# Fitting a minibinder to a DUF4440 protein

How does a small helical protein grip a surface of β-strands where greasy and aromatic side chains lie among charged ones? It has to cover the nonpolar parts closely without stranding polar groups away from water. That is the problem posed by this target, a DUF4440 domain-containing protein from Bacillales.

Target sequence, possibly one domain of the protein: MNFERTHDAFIKDWQEAMHSGDTTKLENMTDDYTVVFYDENVLEPATFTKAEAIAGMRSSAADLKGMKKRFDDRVISMKTETRAVVFYRMHIIHEGRSLAELFTIEHWTEEEGQWLLAAEIQQRVR

Starting binder: MTKEEIKQTIIDIYENSDDPFTKIFMFYEENGGSLSEEEKKEILEDIKEIYGEDTFLYQLLDAPIN

Computed backbone of the complex, before any changes:
């Protein structure tokens, strides 16, 4: 499957998750999936294991249920036929207002015909 | 663009722009294709020495390589 179509579906699945509070469709990750979070007001980045990242994703969808994510300035960079990097600016939108803005780098890898999220790196806007 | 020109442009954006990460990522995606893999690694090492490995900038420049 064309990776751009896969990532379009991922964005759509996020919007569905923000409505329903259910992140199950988003949880297609490698076994060693990790998240790194940067915030310039915190001395060191926070690193999360796969289990911690899934728990955080579930909590976020539940806590922000009814809000929207807006994905701006998306760039997809194909490293190989089976590896991709995605960059975007993401906003959390509530009642037409942006409550949060984050830059995101995603690493994706294709395993046995399925694209899996391999890593996520985020930076909160300064 | 040469390796040095690309590196210096990244540094200038990072230090002077209100919105550096989007500009840097788009700039590097647009202009970095002429660089060899070794040249990309050299830029990454120089950025690591100047700003540190534990920065979002490092991750952003490392992503196209690894």
């Amino acid at each position: 499957m064309n990776f751009e179509r896969t990532h379009d579906a991922f964005i759509k699945d996020w919007q569905e998750a923000m409505h329903s509070g259910d992140t199950t469709k988003l949880e297609n990750m490698t076994d060693d999936y990790t998240v790194v979070f940067y915030d310039e007001n915190v001395l060191e980045p926070a690193t999360f294991t796969k289990a911690e990242a899934i728990a955080g994703m579930r909590s976020s969808a539940a806590d922000l249920k009814g809000m929207k994510k807006r994905f701006d300035d998306r760039v997809i960079s194909m490293k190989t036929e089976t590896r991709a990097v995605v960059f975007y600016r993401m906003h959390i939108i509530h009642e037409g207002r942006s409550l949060a803005e984050l830059f995101t780098i995603e690493h994706w890898t294709e395993e046995e015909g399925q694209w899996l999220l391999a890593a996520e790196i985020q930076q909160r806007v300064r | 663009m040469t390796k040095e020109e690309i590196k210096q442009t990244i540094i200038d954006i990072y230090e002077n722009s209100d919105d550096p990460f989007t500009k840097i990522f788009m700039f590097y995606e647009e202009n970095g294709g002429s660089l060899s893999e070794e040249e990309k690694k050299e830029i990454l090492e120089d950025i690591k020495e100047i700003y540190g490995e534990d920065t979002f900038l490092y991750q952003l420049l490392d992503a196209p390589i690894n």

All structures here are computed, and every gain or loss in binding is a prediction drawn from a modelled interface. Each mutant is built on and compared with the current lead, initially the starting binder.

## F56->Y and I65->V

Does helix 4 tolerate an added hydroxyl and a shortened side chain? The result is a large predicted loss, with no reliable binding pose. F56 nestles among target Y38, F103, I105, I121, Q122 and Q123, whereas I65 only grazes target K79. Burying a hydroxyl is therefore the likelier cost.

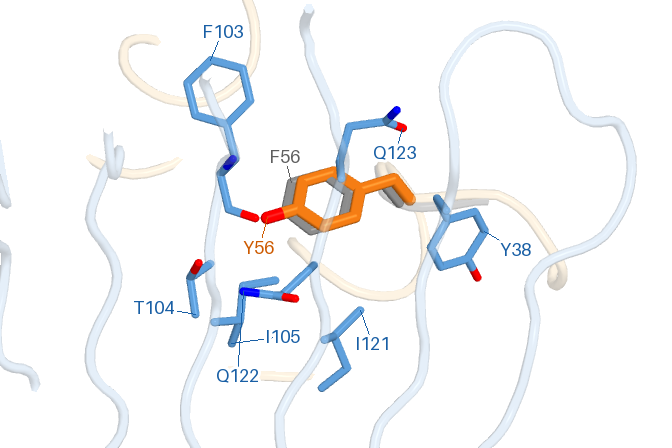
F56->Y near target Y38, F103 and I105, with the old side chain gray, the new one orange and target residues blue. Throughout, dashed lines are the polar contacts of just the one model drawn; the discussion ignores those that don't recur across predictions.

## F21->G, D54->M and Q59->N

What follows from removing a helix 2 ring, uncharging a loop and shortening a helix 4 amide? The predicted loss is large, and the mutant finds no convincing placement. Glycine cannot replace F21 against target F103 and Q123, and asparagine may fall short of target Y38 and I121. D54's contact with target P45 is also at stake.

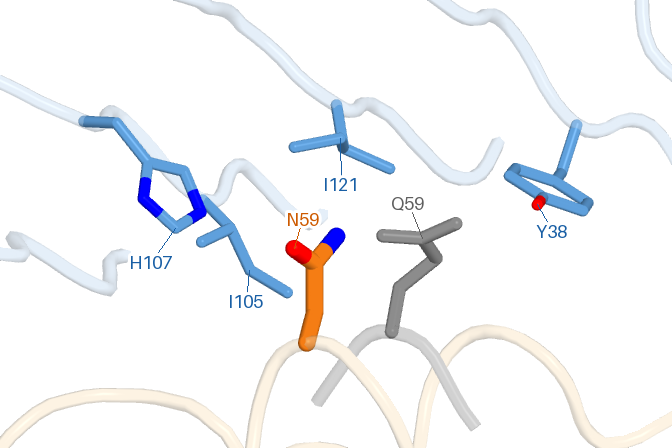
Q59->N, overlaid on the earlier pose, near target Y38 and I121.

## F21->M, T55->F and A63->Q

How does the binder fare with a ring removed from helix 2, another added to a loop, and a longer residue 63? It takes a predicted loss. M21 keeps target F103 but loses Q123, while F55, like threonine, hardly reaches target Y38. Q63 hydrogen-bonds to target K79 but gives up V85, and N66 loses its backbone bond to that lysine.

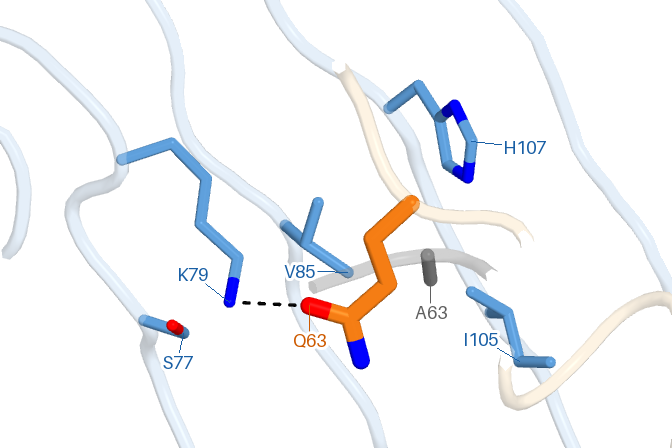
A63->Q near target K79 and V85.

## F21->D, F25->V and L60->H

Can helices 2 and 4 become less greasy? A large loss is predicted, and no dependable pose emerges. F21 covers target F103, F25 covers target V75 and F87, and L60 covers target I105. A charge, a shorter branch and a polar ring probably cover this patch poorly.

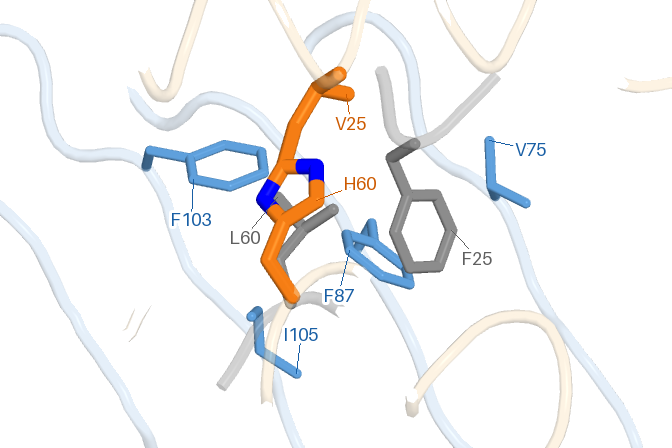
L60->H and F25->V near target V75, F87 and I105.

## F21->M, F56->L and L60->Q

Can flexible chains replace two rings while residue 60 turns polar? This mutant shows a large predicted loss and cannot be placed with confidence. M21 also appears in an earlier, milder loss, so suspicion falls on removing the ring from F56's pocket and putting an amide beside target I105.

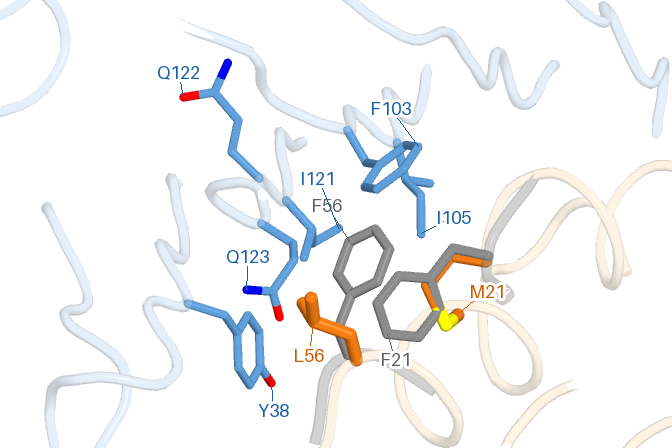
F56->L and F21->M, overlaid on the earlier pose, near target Y38, F103 and Q123.

## D54->I and F56->H

What about a greasy loop residue and a different ring at 56? The pair brings a large predicted loss, leaving the pose uncertain. Histidine is smaller and more polar than phenylalanine, plausibly a poor match for target F103, I105 and I121. Replacing D54 beside target P45 may contribute.

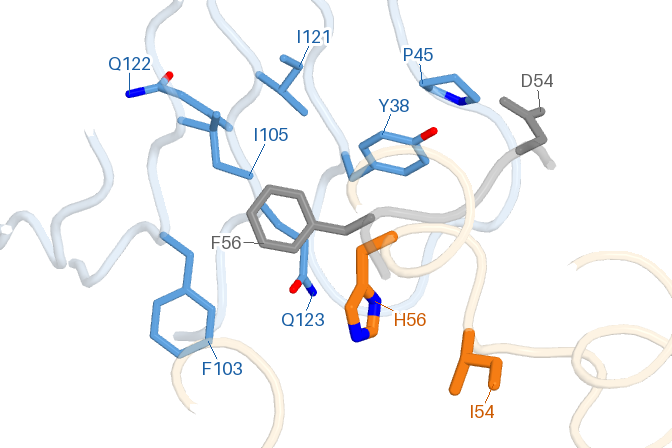
F56->H and D54->I near target Y38, P45 and F103.

## F21->Y, M26->K and K41->Q

What do a hydroxyl and a charge on helix 2 achieve, with a charge removed from helix 3? They give a predicted gain, and this mutant becomes the current lead. Y21 holds target F103 and exchanges Q123 for F87. K26 still lies against target V75 and now forms a salt bridge with D73, suiting a spot that is both greasy and acidic. Neither residue at 41 makes steady contact, so helix 2 is the likelier source.

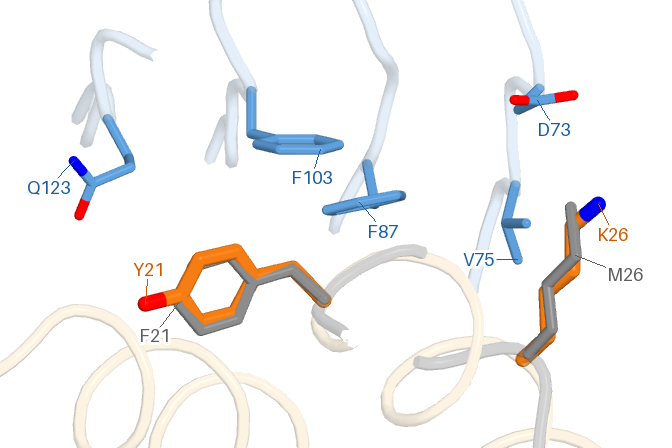
F21->Y and M26->K near target D73, V75, F87 and F103.

## E29->A, Q59->K and A63->R

Does the site welcome a more positive binder? The outcome is a large predicted loss. A29 forfeits glutamate's hydrogen bond to target S77, and K59 still leans on target Y38 and I121 but loses the hydrogen bond to Y38. R63 bonds to target S77 yet sits near K79, which probably repels it. K26's salt bridge also disappears.

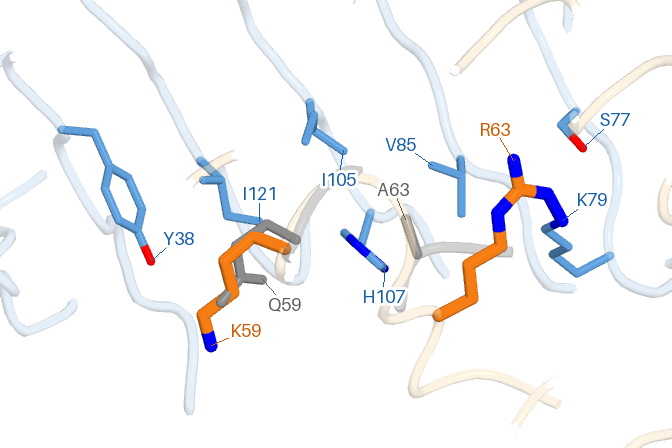
Q59->K and A63->R near target Y38, S77 and K79.

## F25->Y and P64->Q

How do a hydroxyl on helix 2 and the removal of a helix 4 proline play out? A predicted gain makes this the current lead. Y25 keeps its ring on target V75 and F87 and adds a hydrogen bond to S77. Q64 retains proline's backbone bond to target K79 and may suit the helix better. Either change could be responsible.

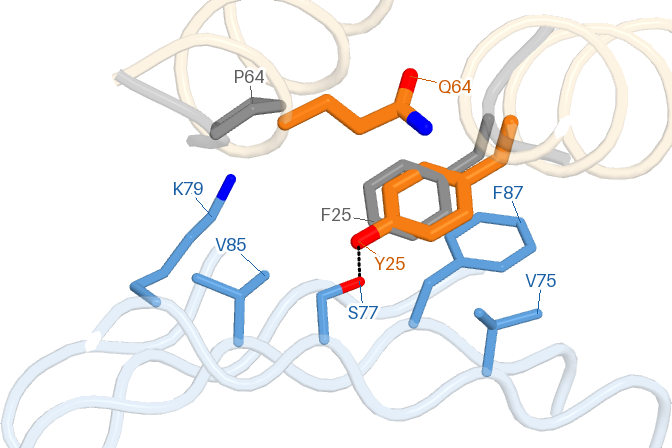
F25->Y and P64->Q near target S77, K79 and F87.

## D19->K, E29->K and F56->Y

What happens when two charges, in a loop and helix 2, are reversed alongside tyrosine at 56? There is a predicted loss, and the binder shifts. K19 loses aspartate's salt bridge to target R89. K29 leaves target V75 and S77 to pair with D73, but approaches the like-charged R89. Y56 hydrogen-bonds to target Q123 while losing F103 and Q122.

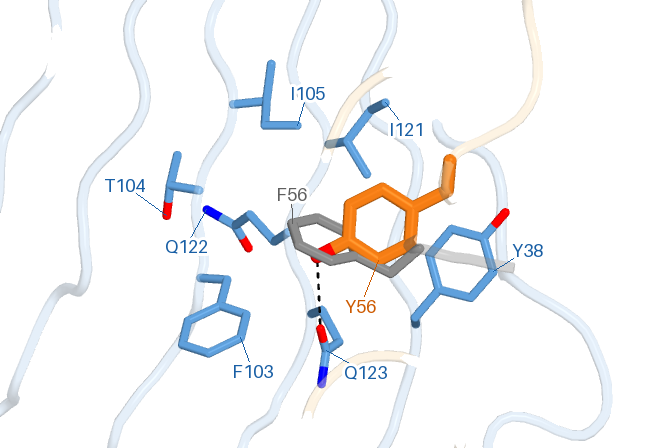
F56->Y near target F103, Q122 and Q123.

## Y25->F and L60->G

Can the binder spare a hydroxyl on helix 2 and a side chain on helix 4? The models predict a large loss. F25 keeps target F87 and trades V75 and S77 for F103. G60 abandons target F87 and scarcely meets I105, probably leaving a cavity and loosening the helix.

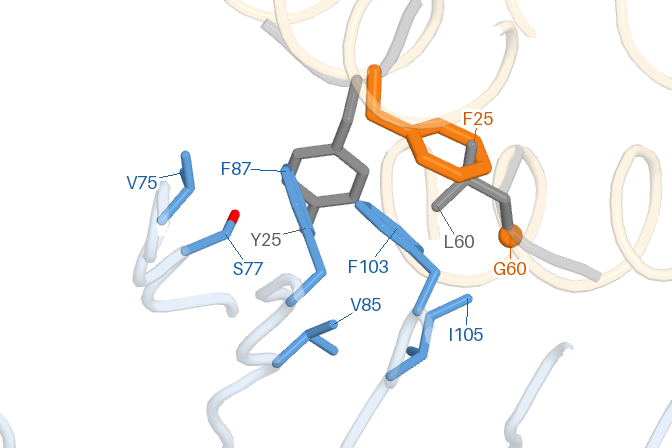
Y25->F and L60->G near target F87, F103 and I105.

## E29->R, F56->W and A63->F

Is there room for larger residues on helices 2 and 4? The predicted loss is large, with no trustworthy pose. Tryptophan may overfill the pocket around target I105 and I121, and F63 may crowd the approach to target K79. R29 also replaces the glutamate that bonds to target S77.

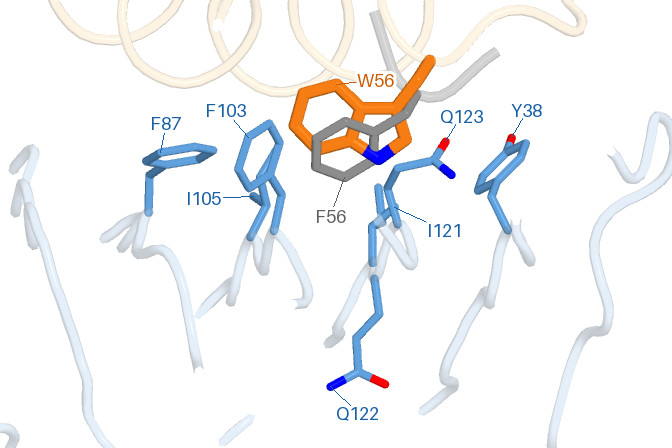
F56->W near target Y38, I105 and I121.

## K26->H, L60->E and A63->M

What comes of histidine on helix 2, with an acid and a longer nonpolar chain on helix 4? Together they cause a large predicted loss. H26 loses the salt bridge to target D73, and E60 leaves target F87 while holding a charge against I105. M63 reaches target I105, H107 and I121, but this extra packing apparently cannot compensate.

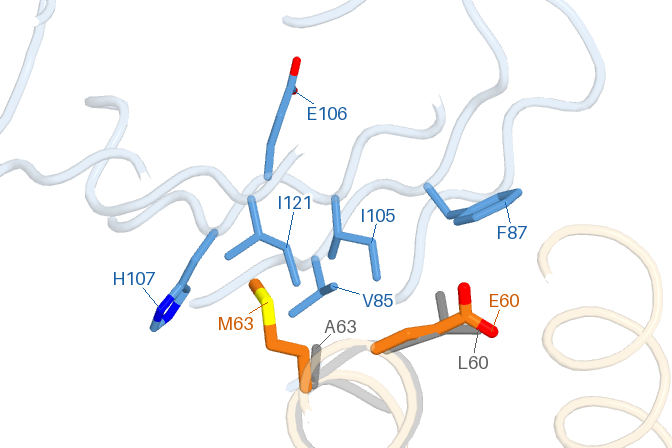
A63->M and L60->E near target F87, I105 and H107.

## K26->I and Q59->I

Do helices 2 and 4 benefit from an isoleucine each? The answer is a predicted loss. I26 touches target D73 but cannot pair with its charge, and I59 keeps target I121 while losing Y38. Branching close to the backbone may limit its reach.

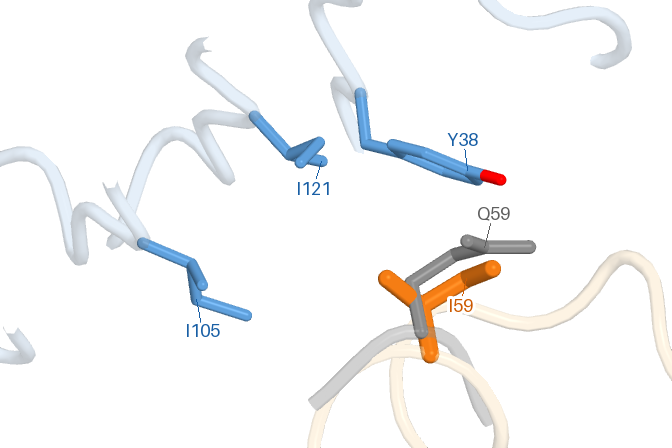
Q59->I near target Y38 and I121.

## Y25->F, E29->Q and Q59->L

What if helix 2 sheds a hydroxyl and a charge while residue 59 becomes leucine? This yields a predicted gain and becomes the current lead. F25 gives up the hydrogen bond to target S77 but spans V75, F87 and F103. Q29 also lets go of that serine. L59 meets both target Y38 and I121, while L60 adds target F103 and D54 gains a backbone bond to target Y38.

Better nonpolar coverage seems to outweigh the lost hydrogen bonds. Since Y25->F appears here too, L60->G probably explains the earlier loss it accompanied.

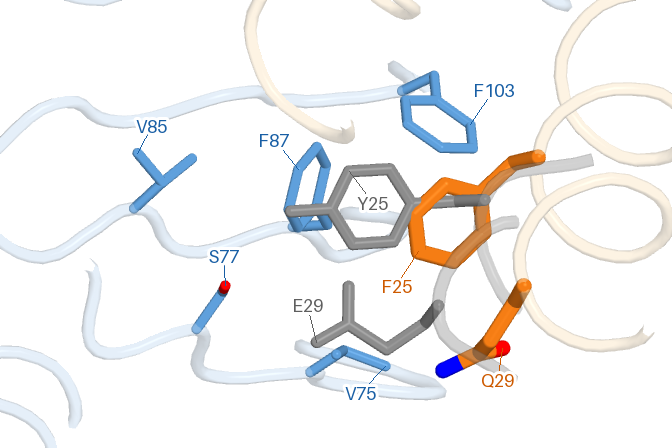
Y25->F and E29->Q near target V75, S77, F87 and F103.

## F25->A, D54->N and L60->I

How does trimming residue 25 work with subtler changes in the loop and helix 4? It ends in a predicted loss. A25 no longer reaches target F103, and I60 misses target I105. N54 rests against target Y38 without the former backbone bond. Thinner packing is a plausible cause.

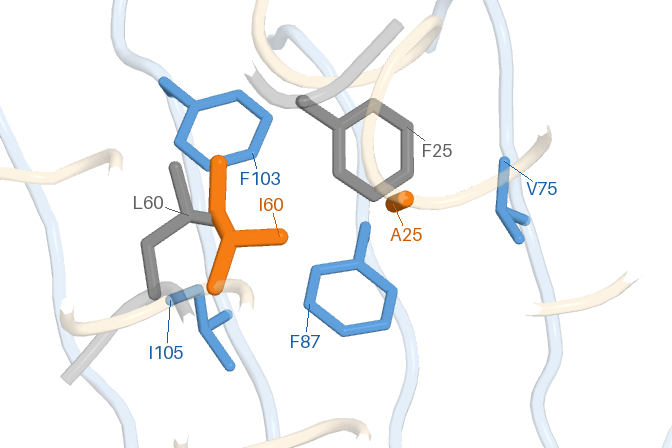
L60->I and F25->A near target F87, F103 and I105.

## D19->Y, F25->D and A63->F

Can rings in a loop and helix 4 stand in for one on helix 2? The mutant suffers a large predicted loss and lacks a credible pose. D19 now only brushes target R89 and V125. The likelier problems are an acid facing target V75, F87 and F103, and added bulk where A63 meets target F87.

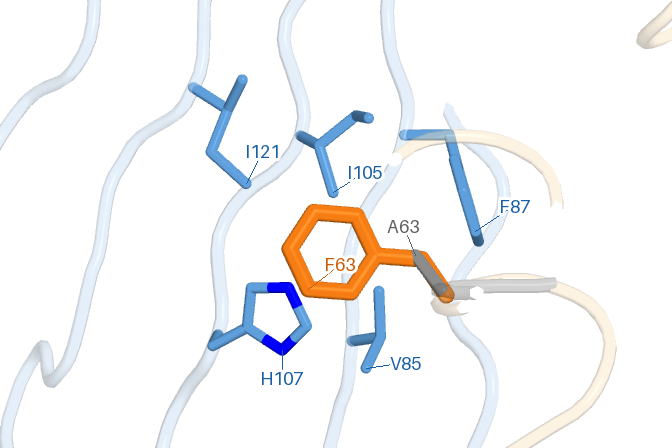
A63->F, overlaid on the earlier pose, near target V85, F87 and I105.

## F56->L and L59->F

Can the ring and the leucine on helix 4 swap places? A large predicted loss follows. Of phenylalanine's six target neighbours, L56 keeps only Y38 and Q123, and F59 loses target I121. The composition is identical, so placement appears to matter more than overall greasiness.

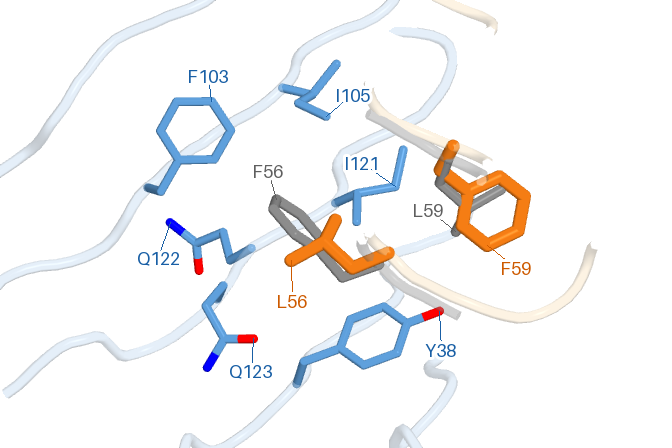
F56->L and L59->F near target Y38, I121 and Q123.

## F25->Y, Q29->F and L59->Y

What does a more aromatic face on helices 2 and 4 deliver? It produces a large predicted loss. Y25 loses target F103, as does L60, while A63 and Q64 lose target F87. Yet F29 settles on target V75, Y59 adds target V36, and K26 regains its salt bridge to target D73. The bulkier rings may prop the helices away, though these contacts do not clearly explain so large a loss.

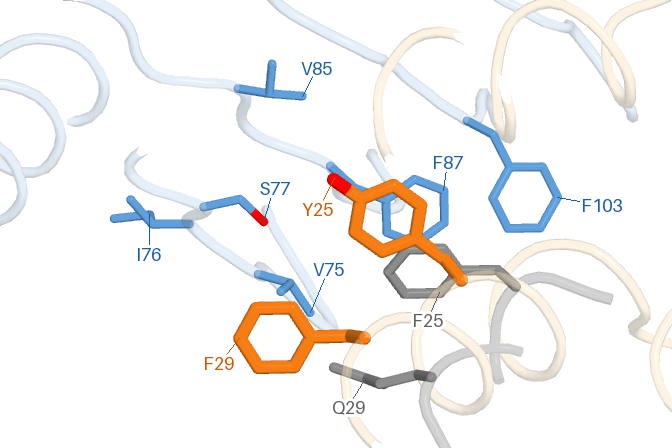
F25->Y and Q29->F near target V75, F87 and F103.

## What this target asks of a binder

The best design overall comes from the Y25->F, E29->Q and Q59->L mutant. It has a confidently modelled interface and a large predicted gain over the start, from which it differs by F21->Y, M26->K, E29->Q, K41->Q, Q59->L and P64->Q.

Final binder: MTKEEIKQTIIDIYENSDDPYTKIFKFYQENGGSLSEEEKQEILEDIKEIYGEDTFLYLLLDAQIN

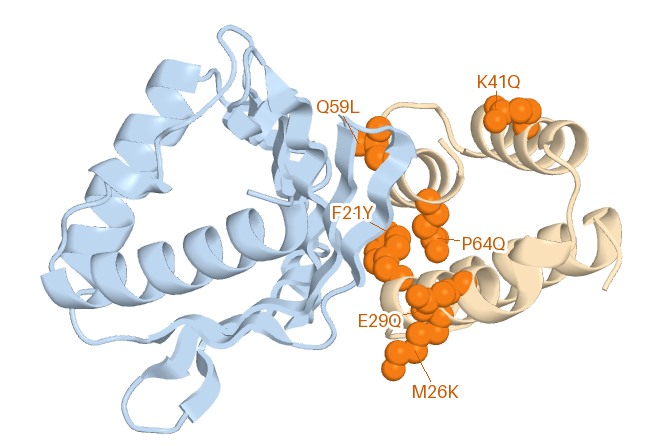
The final complex, with the target pale blue, the binder pale orange and side chains that differ from the start as orange spheres.

The predictions favor a closely fitted nonpolar core, although no change is tested alone. Binder position 56 is best served by phenylalanine, among target Y38, F103, I105 and I121; every mutant replacing it shows a predicted loss. The same holds for leucine at 60, over target F87, F103 and I105. Leucine at 59 bridges target Y38 and I121, phenylalanine at 25 covers target V75, F87 and F103, and position 21 does best with a ring.

Around that core, the models favor a small alanine at 63 and backbone hydrogen bonds from binder residues 54, 63, 64 and 66 to target Y38, K79 and R83. Lysine at 26 can pair with target D73, though the final interface does without that bridge. The predictions argue against charges or cavities in the core, extra bulk at 56, 59 or 63, and positive side chains near target K79 and R89.